# Side-chain substitutions in a nanobody against a bacterial plasmid stabilization protein

Target sequence: MTIIKDVYFMNRLYIILRYIARDKKSASKKFENELNQKIKALIDSPYKYRASYYFESNEYRDLIYHGYTIIYKVQSDKILVLDIFKWQEK

Starting nanobody (VHH) sequence: QVQLVESGGGLVQAGGSLRLSCAASGFTIDYDPNAWYRQAPGKEREWVAARIWSLGVKKYADSVKGRFTISRDNAKNTVYLQMNSLKPEDTAVYYCYVFYMAGYWGQGTQVTVSA

The predicted pose of the binder on its target:
């Protein structure tokens, strides 16, 4: 089983990381490293995180990291990491 | 600088329609996720609708399902909220939200629905 990162996810993550780095480069690297580790761990536990709020299919999952939502899809031989964003709850 | 400006609010009778606009400047809206929120007097701000354009996702609060629709016009760098069958309980300040590197908010536009 492999991790495939969608172009929208990669582009938006790049923008987020550069935004964080404007304030503190070490925080941006920590964010990237921790998020990458959580995504890699999906190979061992694809359904660890809740079913996605945004889709009705159980194959879509929402990984929450520091208030960011990462939507991913579980397929038989791969995990598609689709996008990353942050809503404001209140 | 990144800026979002809402417009299209106003006073309308119950059962009427309004289209809110959210024009972006300082970046080009492409597939950036956007949402609409509202805040009625004396209440907390609540989300109303969300679009994740990259994935074709749309979600609406139960109170507005079937009446409100998010759309966009990339040529005008603008996102919209079409509000139909308006009710007095829809009265609120409506805020546009776009996620581009960070979350950005517009200044809000007042919608008032009279009985």
């Amino acid at each position: 089983m492999t991790i495939i990162k969608d172009v929208y996810f990669m582009n938006r993550l790049y923008i987020i990381l550069r935004y964080i780095a404007r304030d503190k480069k070490s925080a941006s690297k920590k964010f990237e490293n921790e998020l990458n580790q959580k995504i890699k761990a999906l190979i061992d536990s694809p359904y660890k995180y809740r079913a996605s709020y945004y889709f009705e299919s159980n194959e879509y999952r929402d990984l929450i990291y520091h208030g960011y939502t990462i939507i991913y899809k579980v397929q038989s031989d791969k995990i598609l990491v689709l996008d990353i964003f942050k809503w404001q709850e209140k | 600088q990144v800026q979002l400006v809402e417009s299209g609010g106003g006073l309308v009778q119950a059962g009427g329609s309004l289209r809110l606009s959210c024009a972006a400047s300082g970046f080009t809206i492409d597939y950036d996720p956007n949402a609409w929120y509202r805040q009625a007097p004396g209440k907390e701000r609540e989300w109303v609708a969300a679009r994740i354009w990259s994935l074709g996702v749309k979600k609406y609060a139960d109170s507005v399902k079937g009446r409100f629709t998010i759309s966009r016009d990339n040529a005008k760098n603008t996102v919209y909220l079409q509000m139909n069958s308006l009710k007095p309980e829809d009265t609120a300040v409506y805020y546009c939200y776009v996620f581009y590197m960070a979350g950005y908010w517009g200044q809000g536009t007042q919608v008032t629905v009279s009985a």

The site on the target spans three kinds of structure. Helices contribute Tyr8, Arg12, Ile15, Ile16 and Tyr19, and strands contribute Tyr68, Ile71, Leu82, Asp83 and Phe85. Loops supply an aromatic run from Tyr53 to Phe55, along with Lys86, Trp87, Gln88 and Lys90. In the starting complex, the nanobody's CDR1 lies against target Tyr8, Arg12, Phe85 and Trp87, CDR2 covers the aromatic run and nearby strands, and CDR3 stretches from target Tyr19 to Trp87.

All structures and binding effects described here are predicted by computation, not measured. Residues are numbered sequentially along each chain, without an antibody numbering scheme. Every substitution is in the nanobody, and each step is compared with the parent sequence, the best design up to that point.

## Step 1: Met101→Ala

Met101→Ala leaves predicted affinity essentially unchanged. The CDR3 methionine rests against target Ile15 and Tyr19, and alanine still reaches both, so the longer side chain seems to add little. The starting design remains the parent sequence.

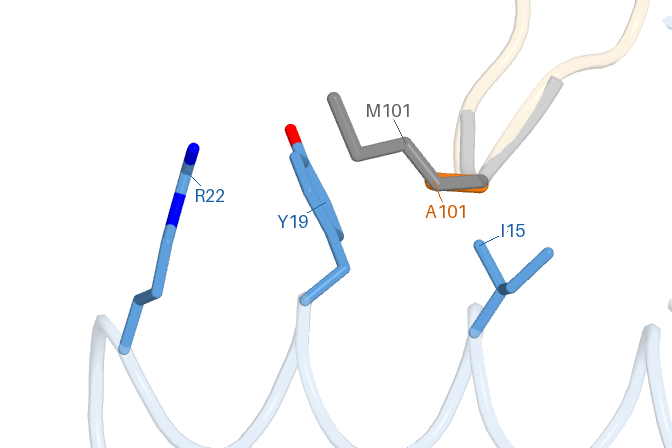
Met101→Ala beside target Ile15, Tyr19 and Arg22, with the old side chain in gray, the new one in orange and target residues in blue. Only one of the repeated predictions is pictured each time, with dashes for its possible hydrogen bonds; the discussion ignores those that don't recur across predictions.

## Step 2: Tyr31→Phe and Leu55→Ala

With Tyr31→Phe and Leu55→Ala together, predicted affinity is much lower, and the complex cannot be modelled reliably. In the parent sequence, Tyr31 of CDR1 lies against target Tyr8 and forms a backbone hydrogen bond with target Arg12. Leu55 of CDR2 sits among target Phe55, Ile71 and Leu82. Shortening the leucine plausibly leaves this hydrophobic patch uncovered, although the step does not separate the two substitutions. Neither is kept.

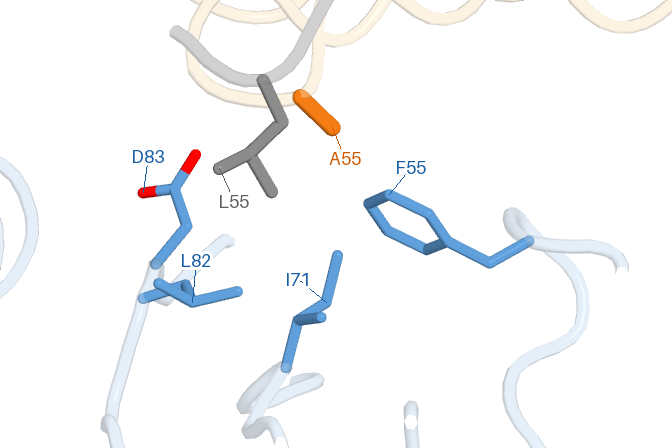
Leu55→Ala with target Phe55, Ile71, Leu82 and Asp83.

## Step 3: Ser54→Pro and Phe99→His

Ser54→Pro combined with Phe99→His gives a much lower predicted affinity and no dependable binding geometry. Ser54 in CDR2 touches target Tyr8 and hydrogen-bonds to target Asp83, while Phe99 in CDR3 contacts target Arg12, Ile16, Tyr68, Phe85 and Lys86. Proline removes the hydroxyl and restricts the backbone, and histidine brings a polar ring into largely hydrophobic surroundings. Either could be responsible, and both are discarded.

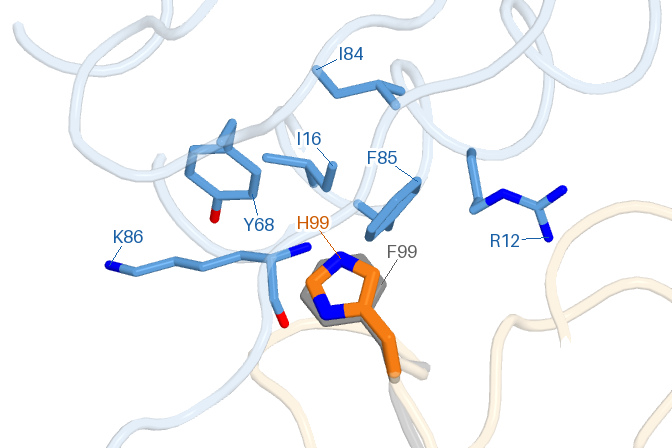
Phe99→His with target Arg12, Ile16, Tyr68, Ile84, Phe85 and Lys86.

## Step 4: Phe99→Ala

Predicted affinity is higher with Phe99→Ala. Alanine gives up the ring's extensive packing and only grazes target Arg12, Phe85, Lys86 and Trp87, and nanobody Pro33 loses contact with target Arg12. In exchange, nanobody Tyr100 now meets target Ile15, while the Ala102 backbone and framework Trp105 both hydrogen-bond to target Gln88. The ring may have been holding CDR3 away from a better fit, a reminder that a residue with many contacts is not necessarily helpful. This variant becomes the parent sequence.

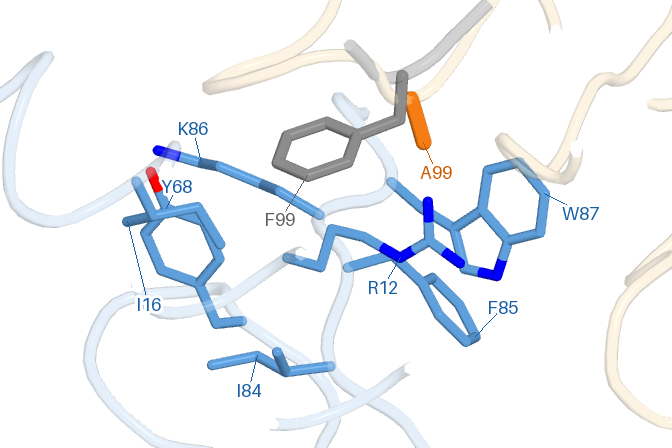
Phe99→Ala with target Arg12, Ile16, Tyr68, Ile84, Phe85, Lys86 and Trp87.

## Step 5: Tyr31→Asp and Tyr97→Ile

The pair Tyr31→Asp and Tyr97→Ile lowers predicted affinity sharply, leaving the nanobody's placement uncertain. Tyr97 in CDR3 of the parent sequence hydrogen-bonds to the backbone of target Lys86 and Gln88 and lies against Trp87 and Gln88. Isoleucine has no hydroxyl for such bonds, and aspartate at position 31 offers target Tyr8 a charge in place of a ring. Both losses could matter, and the parent sequence stands.

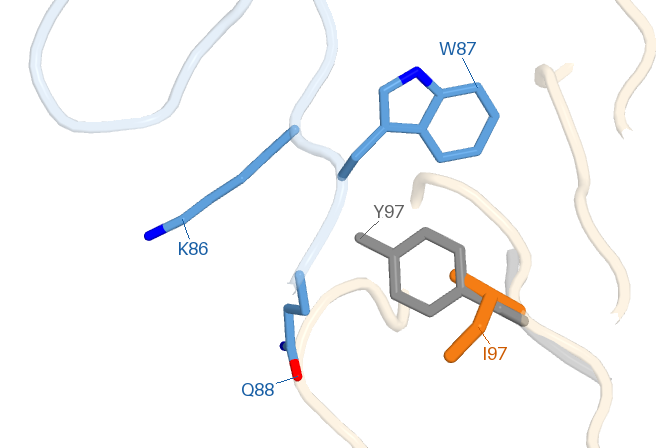
Tyr97→Ile laid onto the earlier design's pose, with target Lys86, Trp87 and Gln88.

## Step 6: Leu55→Tyr and Tyr97→Glu

Leu55→Tyr with Tyr97→Glu yields a far lower predicted affinity, again without a trustworthy model of the complex. Tyrosine may be too large for the leucine's place among target Phe55, Ile71 and Leu82. Glutamate lacks the ring that meets target Trp87 and, when charged, cannot donate a hydrogen bond to the target backbone. Their separate effects are unknown, and neither is carried forward.

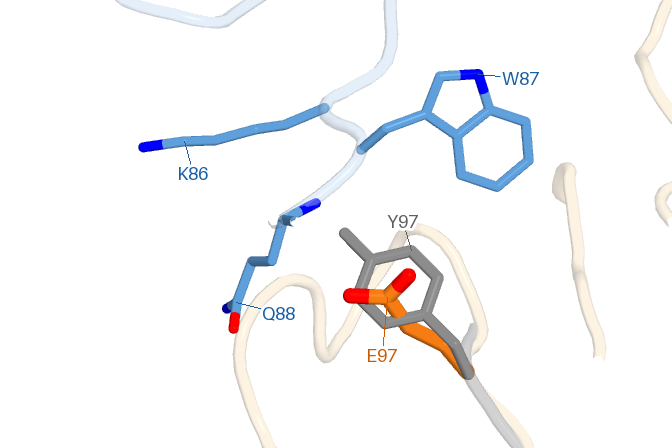
Tyr97→Glu laid onto the earlier design's pose, with target Lys86, Trp87 and Gln88.

## Step 7: Asp32→Gly

Asp32→Gly alone makes predicted affinity much lower, and no convincing pose emerges. The CDR1 aspartate forms a salt bridge with target Arg12. Glycine removes that charge pairing and may also loosen the loop, either of which could unsettle this part of the interface. Asp32 is retained.

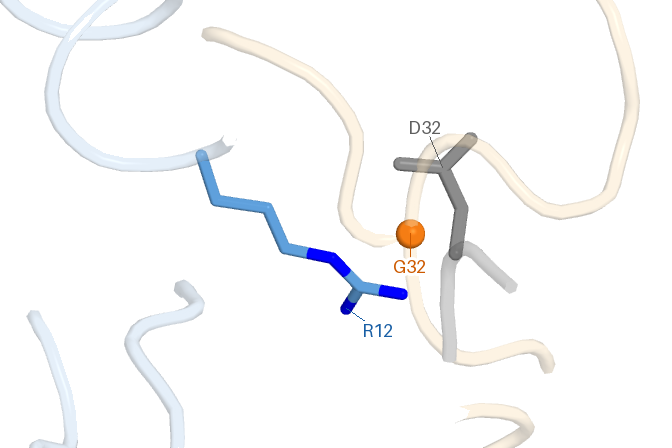
Asp32→Gly with target Arg12.

## Step 8: Leu55→Phe

For Leu55→Phe, predicted affinity is far lower. The new ring still contacts target Phe55 and Leu82, but it exchanges target Ile71 for the polar Asp83. Further away, nanobody Ala99 settles against target Phe85, while nanobody Tyr97 loses its hydrogen bond to the target Gln88 backbone. The patch appears to select for leucine's shape as well as its hydrophobicity, and leucine stays.

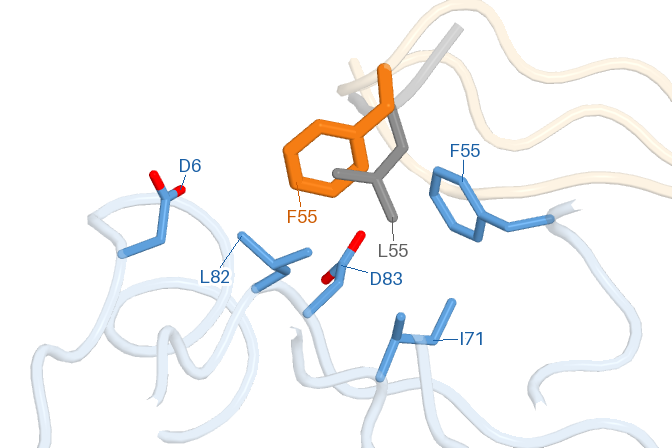
Leu55→Phe with target Asp6, Phe55, Ile71, Leu82 and Asp83.

## Step 9: Tyr31→Phe and Met101→Ala

Together, Tyr31→Phe and Met101→Ala give a higher predicted affinity. Phe31 preserves the packing against target Tyr8 and the backbone hydrogen bond with target Arg12, so the tyrosine hydroxyl appears dispensable. Ala101 touches target Tyr19 but no longer Ile15. These contacts do not explain the gain. Met101→Ala was neutral in step 1, but that was before position 99 changed, so neither substitution can take sole credit. Both enter the parent sequence, and the tolerance of Phe31 here suggests that Leu55→Ala was the main difficulty in step 2.

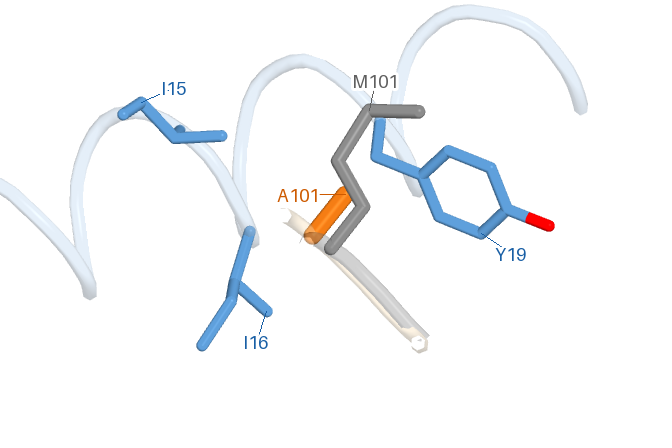
Met101→Ala with target Ile15, Ile16 and Tyr19.

## Step 10: Phe31→Pro and Val57→Ala

Predicted affinity falls steeply with Phe31→Pro and Val57→Ala. Proline still touches target Tyr8, but the backbone hydrogen bond with target Arg12 disappears. In CDR2, Val57 contacts target Tyr54 and Phe55, whereas alanine reaches only Phe55. A new contact between nanobody Tyr97 and target Lys86 evidently does not compensate for these combined losses, and the pair is dropped.

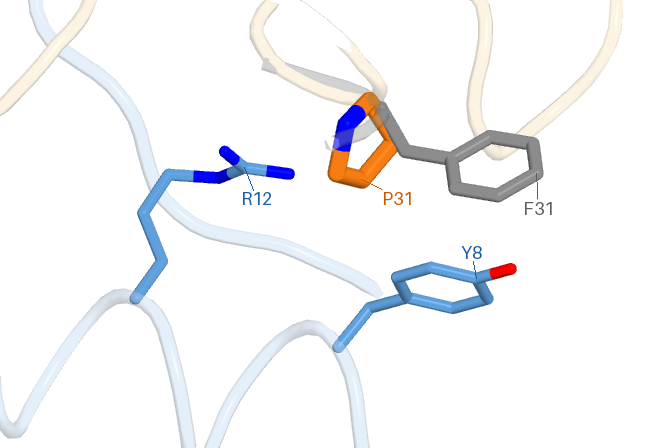
Phe31→Pro with target Tyr8 and Arg12.

## Step 11: Pro33→Phe and Asn34→Ala

A much lower predicted affinity follows Pro33→Phe and Asn34→Ala, with no well-defined complex. Pro33 in CDR1 nestles against target Phe85 and Trp87, and Asn34 only brushes Trp87. Phenylalanine may crowd the target's rings and forfeit the rigidity of proline, although the asparagine could also be supporting the loop. The parent sequence is unchanged.

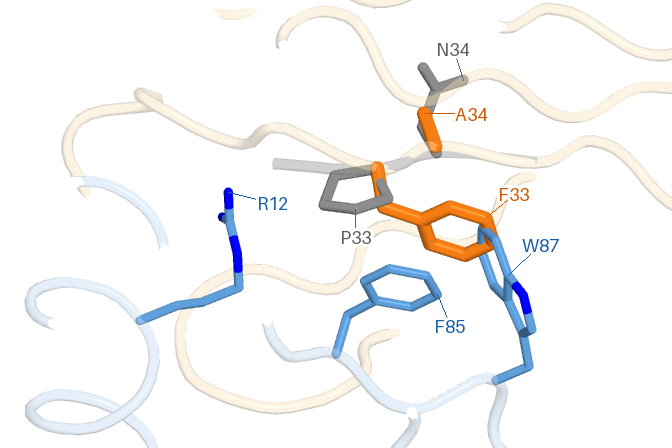
Pro33→Phe and Asn34→Ala laid onto the earlier design's pose, with target Arg12, Phe85 and Trp87.

## Step 12: Asp32→Trp

Asp32→Trp results in lower predicted affinity. The salt bridge with target Arg12 gives way to packing of the indole against target Arg12 and Ile15. This may recover part of the loss, since glycine caused a larger drop in step 7. Both results point to a preference for negative charge opposite the arginine, and aspartate remains.

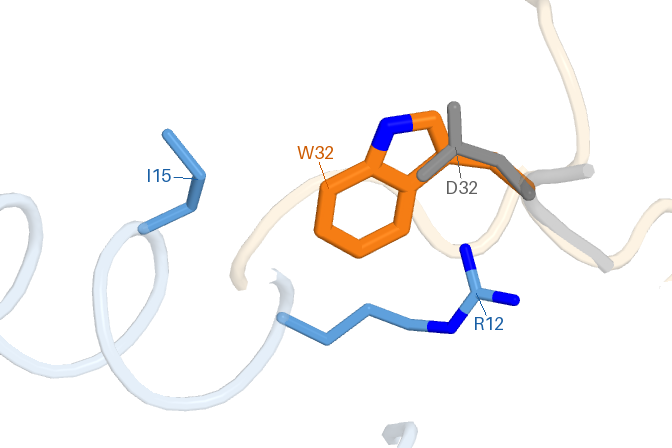
Asp32→Trp with target Arg12 and Ile15.

## Step 13: Ile52→Val

With Ile52→Val, predicted affinity is much lower. Both CDR2 side chains contact target Tyr54 and Phe85, and the only interaction lost is the distant hydrogen bond from nanobody Trp105 to target Gln88. The missing methyl group may loosen the fit between the target's rings, but the contacts do not account for so large an effect. Isoleucine is kept.

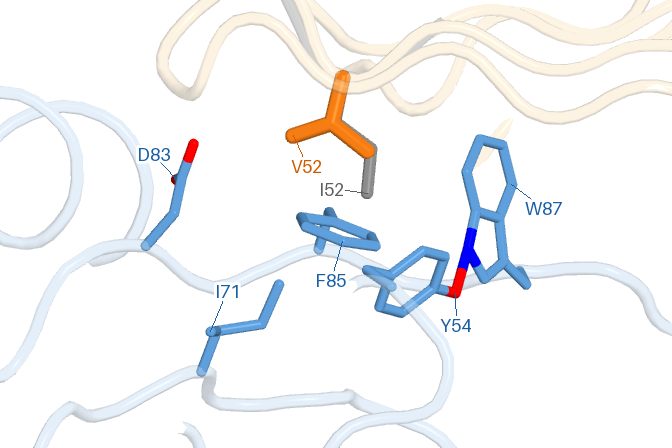
Ile52→Val with target Tyr54, Ile71, Asp83, Phe85 and Trp87.

## Step 14: Ser54→Asp and Gly103→Glu

Introducing Ser54→Asp and Gly103→Glu greatly lowers predicted affinity, and the binding mode becomes uncertain. Aspartate replaces the hydrogen-bond partner of target Asp83 with a like charge, which probably repels it. Gly103 in CDR3 makes only marginal contact with target Gln88, but glutamate could crowd that spot or strain the backbone. The effects cannot be apportioned, and neither substitution is adopted.

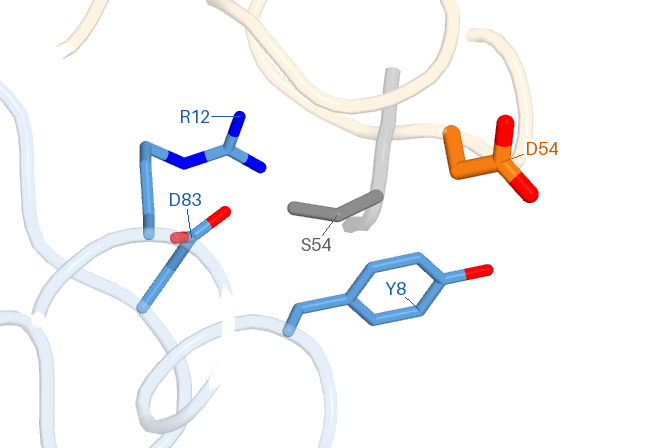
Ser54→Asp laid onto the earlier design's pose, with target Tyr8, Arg12 and Asp83.

## Step 15: Pro33→Tyr and Leu55→Ile

Pro33→Tyr paired with Leu55→Ile has a far lower predicted affinity and no reliable pose. As in step 11, a large ring replaces the compact proline beside target Phe85 and Trp87. Isoleucine keeps leucine's volume but branches closer to the backbone, which may alter its fit against target Phe55, Ile71 and Leu82. Either change could contribute, and the parent sequence is retained.

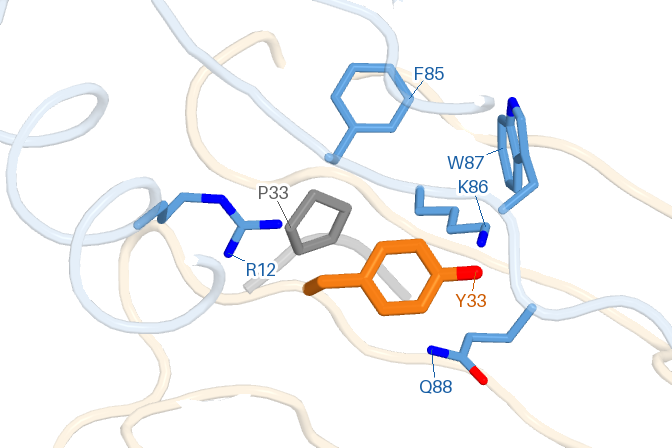
Pro33→Tyr with target Arg12, Phe85, Lys86, Trp87 and Gln88.

## Step 16: Ile52→Gln and Ser54→Phe

Predicted affinity is much lower for Ile52→Gln with Ser54→Phe. Gln52 keeps contact with target Phe85, trades Tyr54 for Ile71 and takes over hydrogen bonding to Asp83. Phe54 leaves target Tyr8 for target Phe55 and Leu82, apparently displacing nanobody Leu55, which loses its contact with Leu82. Nanobody Tyr37 gains a contact with target Lys90, while Trp105 loses its hydrogen bond to target Gln88. The rearranged CDR2 seems a poorer match despite its new contacts, and it is not carried forward.

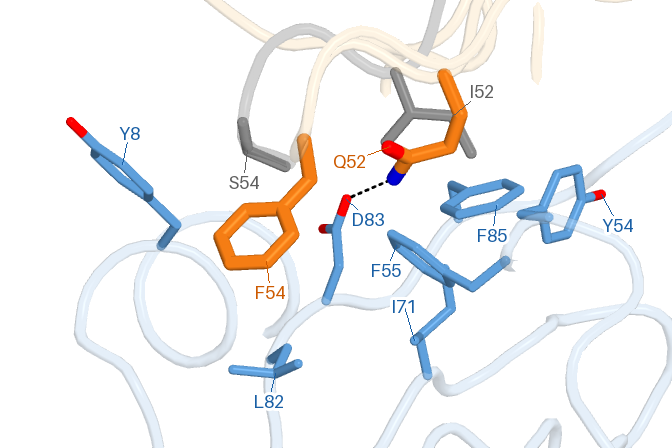
Ile52→Gln and Ser54→Phe with target Tyr8, Tyr54, Phe55, Ile71, Leu82, Asp83 and Phe85.

## Step 17: Tyr100→Asn and Tyr104→Ile

The CDR3 substitutions Tyr100→Asn and Tyr104→Ile lower predicted affinity substantially. Tyr100 rests on target Ile15 and Tyr104 lightly touches target Tyr19, whereas neither replacement holds a consistent contact. The hydrogen bonds from the Phe31 backbone to target Arg12 and from Trp105 to target Gln88 also vanish. One or both rings may help seat the nanobody as a whole, and both tyrosines stay.

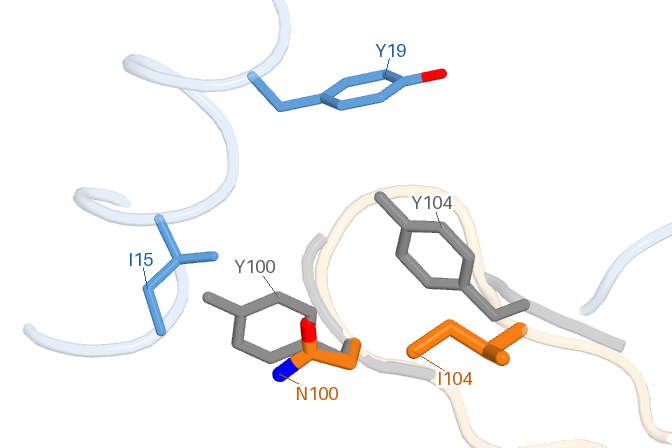
Tyr100→Asn and Tyr104→Ile with target Ile15 and Tyr19.

## Step 18: Arg51→Asp

Arg51→Asp gives a lower predicted affinity. The CDR2 arginine only skims target Trp87, aspartate makes no lasting contact, and nanobody Trp105 again loses its hydrogen bond to target Gln88. With so little direct contact, the charge reversal probably acts indirectly, perhaps through loop conformation. The substitution is not kept.

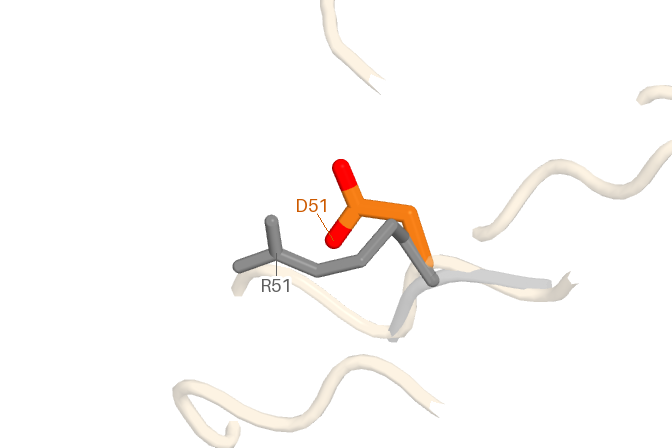
Close-up of Arg51→Asp, with no target residue near enough to be drawn.

## The final design

The best design overall is the parent sequence established in step 9, carrying Tyr31→Phe, Phe99→Ala and Met101→Ala. Its predicted affinity is much higher than that of the starting nanobody, and its interface is modelled with confidence.

Final nanobody sequence: QVQLVESGGGLVQAGGSLRLSCAASGFTIDFDPNAWYRQAPGKEREWVAARIWSLGVKKYADSVKGRFTISRDNAKNTVYLQMNSLKPEDTAVYYCYVAYAAGYWGQGTQVTVSA

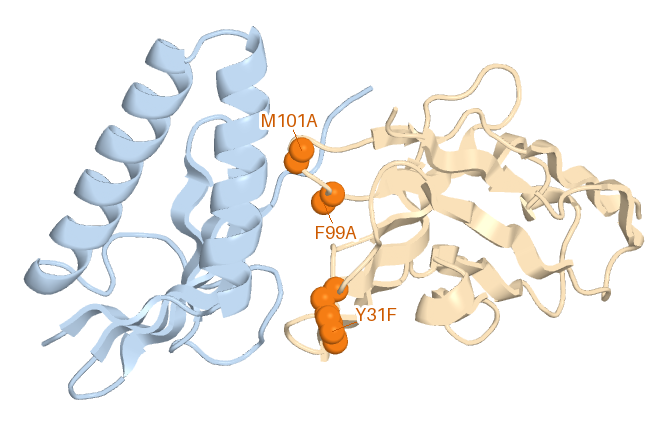
The whole final complex, with the target in pale blue, the nanobody in pale orange and side chains that differ from the start as orange spheres.

## What this target wants from a binder

In CDR1, the predictions favor an acidic residue at position 32 opposite target Arg12. The best design flanks it with an aromatic ring at 31 against target Tyr8 and a compact proline at 33 against target Phe85 and Trp87, a tryptophan that nanobody Ala35 and Ala50 also contact.

In CDR2, they favor closely fitted aliphatic side chains: isoleucine at 52 against target Tyr54 and Phe85, and leucine at 55 among target Phe55, Ile71 and Leu82. Ser54 provides a small, neutral hydrogen-bond partner for target Asp83, while Val57 and Lys59 engage the target's aromatic loop.

In CDR3, they favor alanine over phenylalanine at 99, and alanine suffices at 101 beside target Tyr19. Tyr100 covers target Ile15, while Tyr97 and framework Trp105 hold the target loop around Gln88 through packing and hydrogen bonds.

The clearest changes to avoid, each tested alone, are removing the charge at 32, reversing it at 51, shortening Ile52 and enlarging Leu55 to phenylalanine. Large rings at 33, replacement of Ser54 or Tyr97, and loss of the tyrosines at 100 and 104 are also disfavored, though only on the evidence of paired substitutions. Overall, the predictions favor precise fit and matched polar groups over added bulk.